# Nanobody design against UPF0235 protein ENN35_05665

The target is the bacterial UPF0235 protein ENN35_05665, or possibly one domain of it.

Target sequence: MLHITEKNGGVIFAVRVLPRSSRSEIAGLHGGALKVRITAAPVEGKANEACVACIADFLGVPKSRVEIIAGSTAKNKRLFVAGMTRTQVESRINDL

Starting nanobody, numbered sequentially along the chain: EVQLVESGGGLVQAGGSLRLSCVASGITDGLRVMAWYRQPPGNERDWVATILGDVAVYADSVKGRFTVSRDNAKNTLYLQMNSLEPEDTATYYCWDFYRDIWGQGTLVTVSS

Modelled complex:
């Protein structure tokens, strides 16, 4: 189950980035984090851009609403997504 | 030590406008994610708006009437409140996400 904190007009949750994958996709849940596959090599700027893009697309929000708030140089990241509720995120996860 | 100070509150008639300011002091690395909250008398603190970079999101109750902006050169967050209603009466607080700090609040009273 994804641990989601709702505050500040948005949601906070953990992501585990899996680089060098064959495609970009949300790969399910593991250890309370949302697994995100990206095709990019783990070059900081490109991996972060791909992670943000994948999450934004998955949640149906513009990329500008997604912020990496911790772990920007790590595979384990925390993201803040503005303008969403816990229920909205849970609904998207249930559709995986 | 970083401190946030809100100002600009006061008494205004319904349909009127106010502009609130939130000045950050002791800042060394800027303001990235900031929010406005309000606490109506006798109620819990409610989220009003968040600004993330150049993007703002608003609670449904204020959308189209309130606008968040900021001046990074002055480390100041603004809340422009238009078409005020009595239901907007509250103490307004600014909040810094990364530092998890609140200001002391500024009271807005909207009379009918």

All structures and effects described here come from computational predictions assessed at the binding interface, and none is measured.

## Step 1: L52→K

In the starting design, the first baseline, L52 of the binder's CDR2 lies against R65 and E67 of the target. With lysine in its place, predicted affinity is lower, and leucine stays.

The variant has no reliable bound pose, so its contacts cannot be read. Leucine may suit this spot because it can cover the nonpolar stems of both charged side chains without bringing a charge of its own.

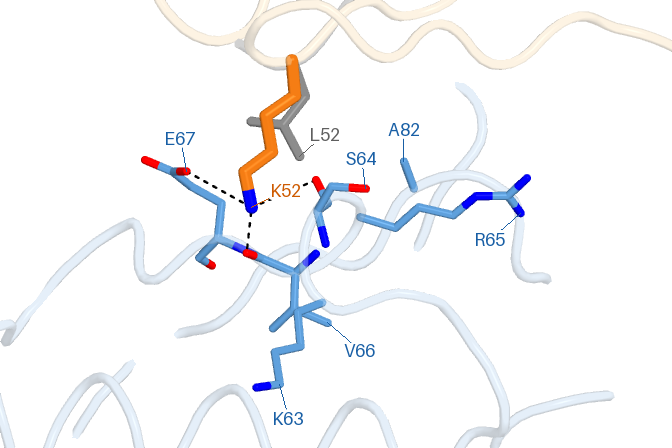
L52→K near target S64, R65 and E67, with the old side chain gray, the new one orange and the target's residues blue. In every panel, a dashed line is a polar contact in that particular model; only those that persist from model to model count as bonds in the text.

## Step 2: L52→E

The same leucine, resting on target R65 and E67, now becomes glutamate. Predicted affinity is again lower, and the baseline stands.

This binding mode is also uncertain. Since neither charge matches leucine, the loss of hydrophobic packing is a likelier explanation than the sign of the charge.

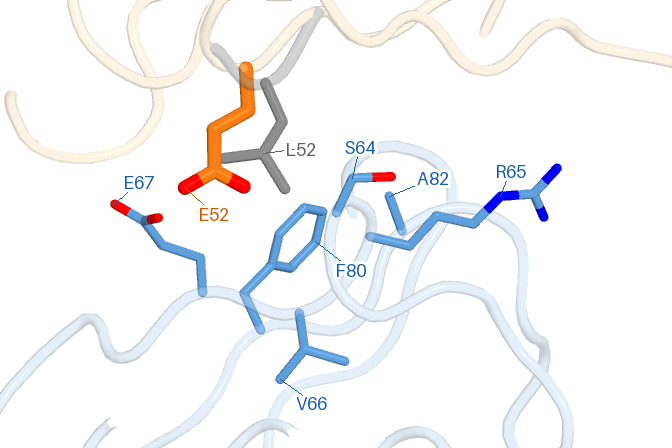
L52→E, laid onto the baseline's pose, near target R65, E67 and F80.

## Step 3: F97→I

The binder's F97, in CDR3, sits on a hydrophobic patch formed by target I12, I69 and F80. Isoleucine gives higher predicted affinity and enters the baseline.

I97 leaves that patch and touches target N8. Elsewhere, binder R32 stops packing on target E67, binder Y98 loses its hydrogen bond to E67, and binder V57 parts from target G83. These contacts do not explain the gain, though a smaller side chain may let the loop settle more comfortably.

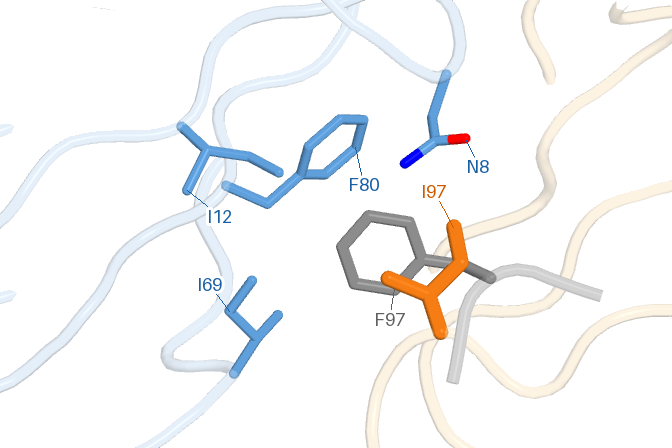
F97→I among target N8, I12, I69 and F80.

## Step 4: T50→S and I97→V

The binder's T50, in CDR2, hydrogen-bonds to the backbone of target N8 and rests on target F80, while binder I97 contacts N8. Each change removes one carbon. Together they leave predicted affinity lower, and neither is kept.

S50 preserves the hydrogen bond but no longer reaches F80, and V97 only grazes N8. Thinner packing is the likely cost, although it cannot be assigned to either change alone.

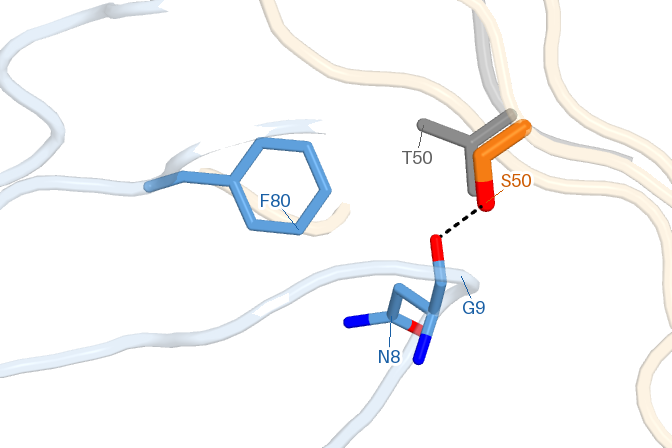
T50→S beside target N8, G9 and F80.

## Step 5: I97→H

Histidine replaces the binder's I97, which leans on target N8. Predicted affinity is much lower, so isoleucine remains.

No dependable pose emerges. A polar ring may be hard to accommodate so close to the target's hydrophobic I12 and I69.

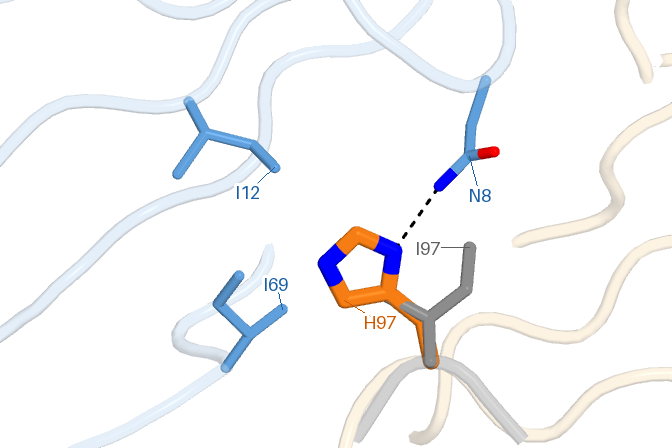
I97→H near target N8, I12 and I69.

## Step 6: G30→N and Y98→K

The binder's G30, in CDR1, makes no lasting contact with the target, and its Y98, in CDR3, lies on target I69. The pair of changes yields higher predicted affinity, and both carry forward.

N30 also stays clear of the target. K98 keeps the contact with I69 and adds packing and a salt bridge to target E67. Binder R32 packs on E67 again, while binder V33 loses touch with target F80. Lysine plausibly fits because its carbon chain can cover I69 while its amine pairs with E67. An indirect contribution from N30 remains possible, since neither change is tested alone.

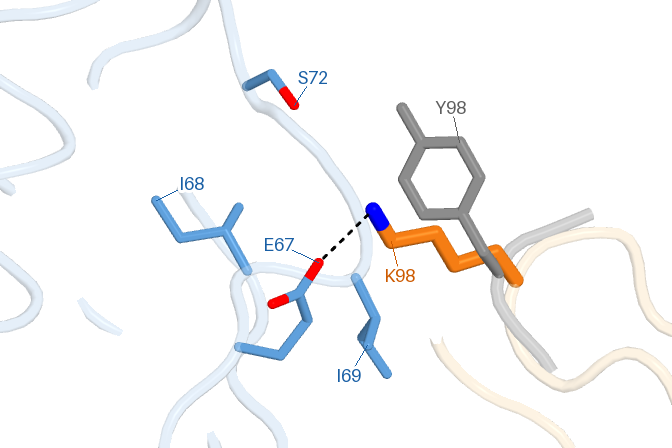
Y98→K beside target E67 and I69.

## Step 7: I97→F

The binder's I97, still against target N8, reverts to phenylalanine. The result is lower predicted affinity, and the baseline keeps isoleucine.

The ring returns to target I12, I69 and F80, but binder K98 loses its packing and salt bridge with target E67, and binder W95 comes away from target K7. The bulkier residue may displace its CDR3 neighbors. Isoleucine is also preferred in step 3, before K98 is present, so the lost salt bridge is probably only part of the reason.

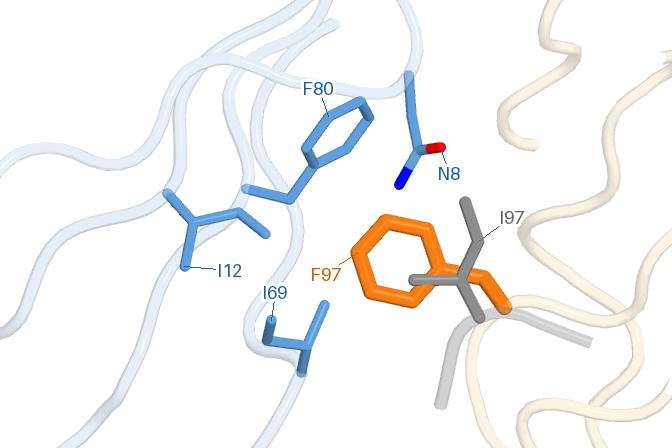
I97→F among target N8, I12, I69 and F80.

## Step 8: D100→E

The binder's D100, in CDR3, has no stable target contact. Lengthening it to glutamate makes predicted affinity much higher, and this variant becomes the baseline.

E100 forms a salt bridge with target R78. The charge is unchanged, so the extra methylene probably supplies the reach that aspartate lacks. Other binder residues adjust too: Y37 gains a hydrogen bond to the backbone of target N8, I97 reaches target I69, and W95 trades its packing on target K7 and N8 for a hydrogen bond to N8.

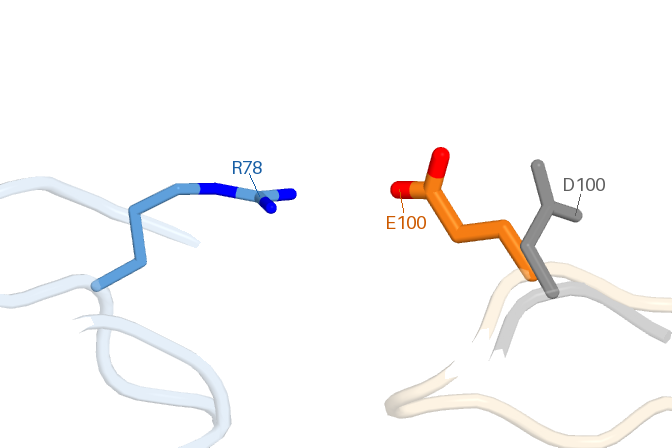
D100→E beside target R78.

## Step 9: V55→L

In the binder's CDR2, V55 touches S64 in a helical stretch of the target. Predicted affinity is about the same with leucine, and valine is retained.

L55 lies on target R65 instead, apparently exchanging one modest contact for a comparable one.

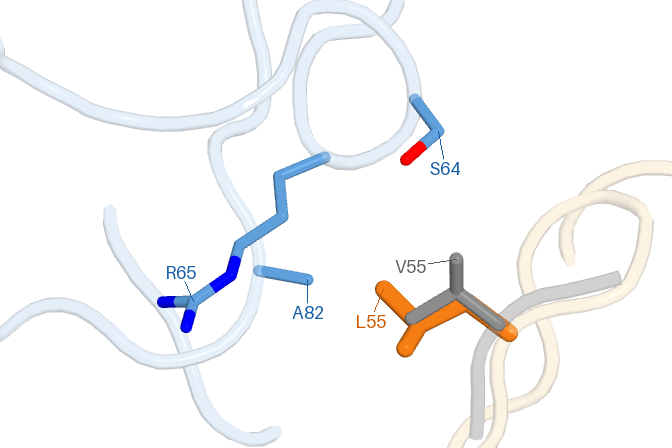
V55→L near target S64 and R65.

## Step 10: I97→K

The binder's I97, now in contact with both N8 and I69 of the target, changes to lysine. This brings much lower predicted affinity and is dropped.

The bound arrangement is too uncertain to interpret. Together with the histidine result, it suggests that this partly hydrophobic site tolerates polar or charged groups poorly, even though lysine is accommodated next door at binder position 98.

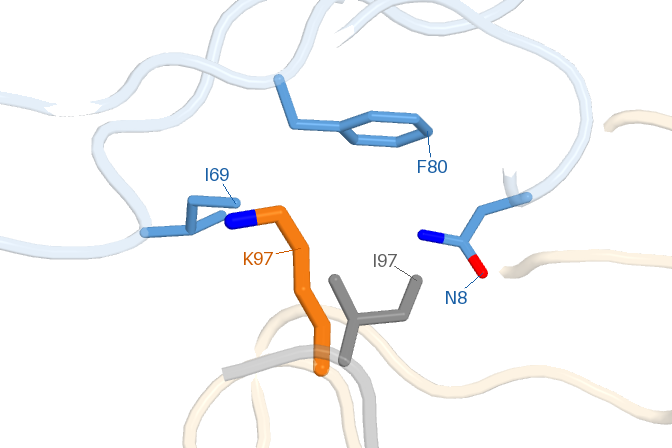
I97→K, laid onto the baseline's pose, near target N8, I69 and F80.

## Step 11: V57→M

The binder's V57, in CDR2, rests on target A82. Methionine leaves predicted affinity essentially unchanged, so the baseline holds.

M57 only brushes target A82 and G83. These small residues probably offer little extra surface for a longer side chain to cover.

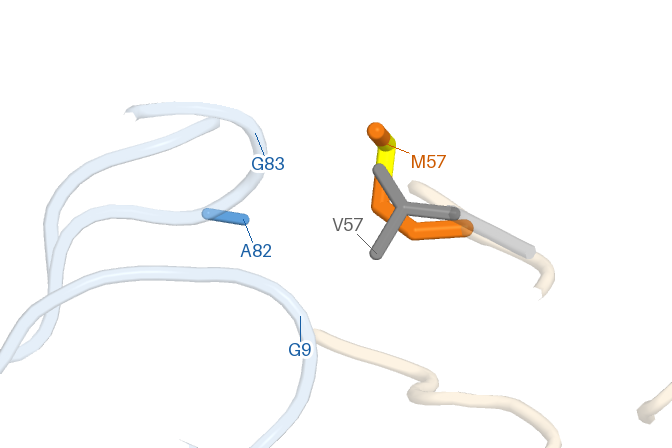
V57→M near target G9, A82 and G83.

## Step 12: L52→K

Lysine is tried at binder position 52 on the current baseline, where leucine contacts target R65, E67 and F80. Predicted affinity comes out much lower, and L52 stays.

This time the contacts can be read. K52 runs along target S64, R65, V66 and E67, with a hydrogen bond to the S64 backbone and a salt bridge to E67. However, it gives up F80, and binder R32, V57 and I97 lose their packing on target E67, A82 and I69, respectively. The new polar contacts seem not to repay that lost packing, perhaps because binder R32 and K98 already pair with E67 in the baseline.

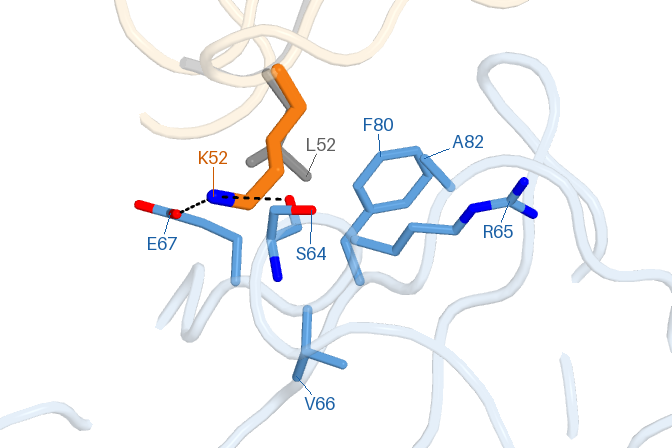
L52→K beside target S64, R65, V66, E67 and F80.

## Step 13: V33→I

The binder's V33, in CDR1, sits against target E67. With isoleucine, predicted affinity barely moves, and valine stays.

I33 keeps E67 and reaches target F80, but binder L52 loses F80 and binder I97 loses target I69. The added carbon appears to redistribute the packing without improving it.

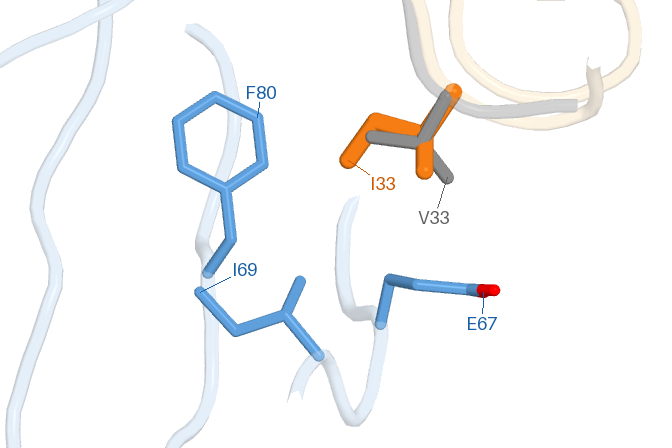
V33→I near target E67, I69 and F80.

## Step 14: W95→L

The binder's W95, in CDR3, hydrogen-bonds to target N8. Swapping it for leucine produces similar predicted affinity, and the change is not adopted.

L95 cannot form that bond and scarcely reaches N8, while binder I97 slips off target I69. The tryptophan's bond seems dispensable, possibly because other binder residues also hold N8.

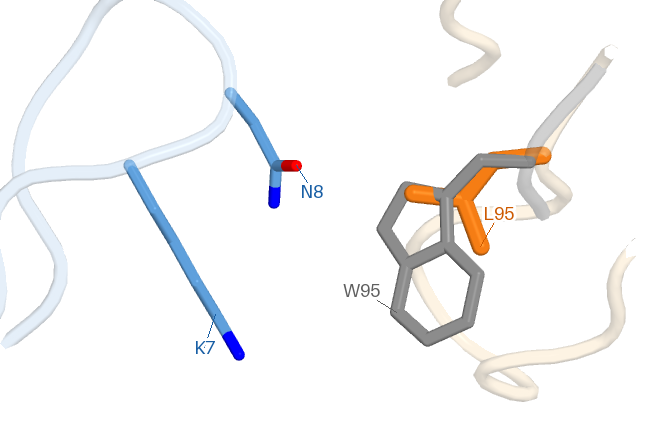
W95→L near target K7 and N8.

## Step 15: R32→K

In the binder's CDR1, R32 lies against target E67 and forms a salt bridge with it. Predicted affinity holds level with lysine, and arginine remains in the baseline.

K32 reproduces both interactions, which suggests that either long, positively charged side chain serves here.

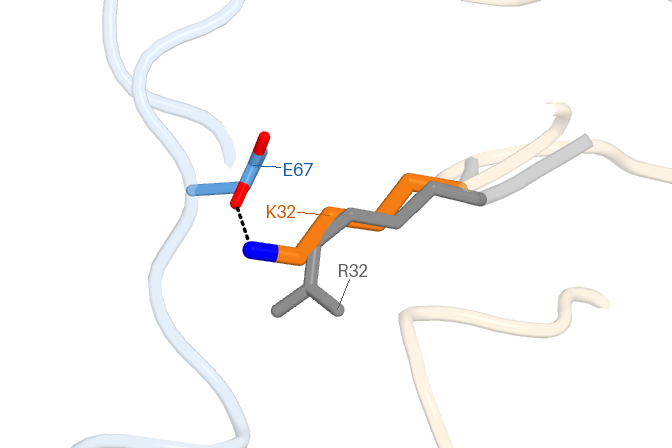
R32→K beside target E67.

## Step 16: V33→Q

Glutamine replaces the binder's V33, which contacts target E67. Predicted affinity is much lower, and the change is discarded.

Q33 stays against E67 and hydrogen-bonds to it and to the backbone of target I68. Meanwhile, binder R32 and K98 lose their packing on E67, and binder I97 loses target I69. Isoleucine also costs that I69 contact with little effect, so the likelier causes are the disturbance around E67 and the price of burying a polar amide.

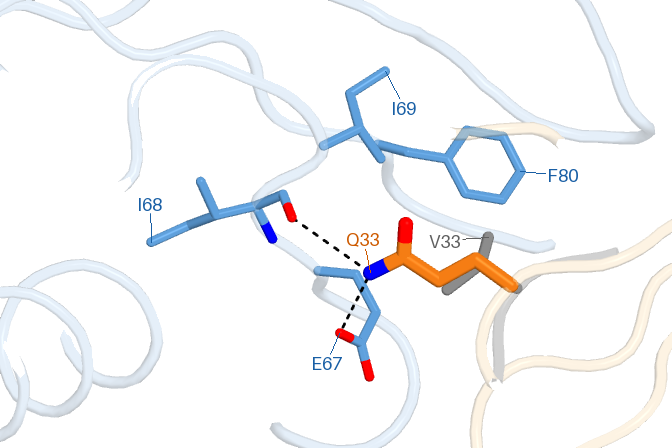
V33→Q among target E67, I68, I69 and F80.

## The final design

The best design is the baseline from step 8, which carries G30→N, F97→I, Y98→K and D100→E. Its predicted affinity is much higher than that of the starting nanobody, and its interface is modelled with confidence.

Final sequence: EVQLVESGGGLVQAGGSLRLSCVASGITDNLRVMAWYRQPPGNERDWVATILGDVAVYADSVKGRFTVSRDNAKNTLYLQMNSLEPEDTATYYCWDIKREIWGQGTLVTVSS

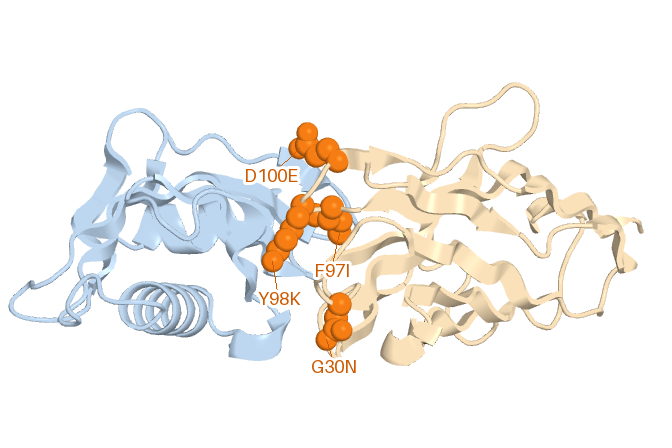
The final complex, with the target pale blue, the binder pale orange and the side chains that differ from the start as orange spheres.

## What this target wants from a binder

The predictions favor a binder that holds the target's N8 loop while covering the strand surface around E67, I69, R78 and F80. Binder framework residues Y37 and W47 join T50 in hydrogen-bonding to the N8 backbone, though the framework pair is never varied. Charge is favored at specific places: arginine or lysine at binder position 32 for target E67, probably lysine at 98 for E67 and I69, and glutamate at 100 to reach target R78.

Between these polar contacts, the predictions favor medium-sized aliphatic side chains on the binder: valine or isoleucine at 33, leucine at 52 and isoleucine at 97. Binder positions 55, 57 and 95 tolerate the hydrophobic alternatives tried, without gain.

The predictions disfavor either charge at binder position 52, glutamine at 33, phenylalanine and especially histidine or lysine at 97, and trimming 50 and 97 together. A new hydrogen bond or salt bridge appears most useful when it leaves the surrounding packing largely intact.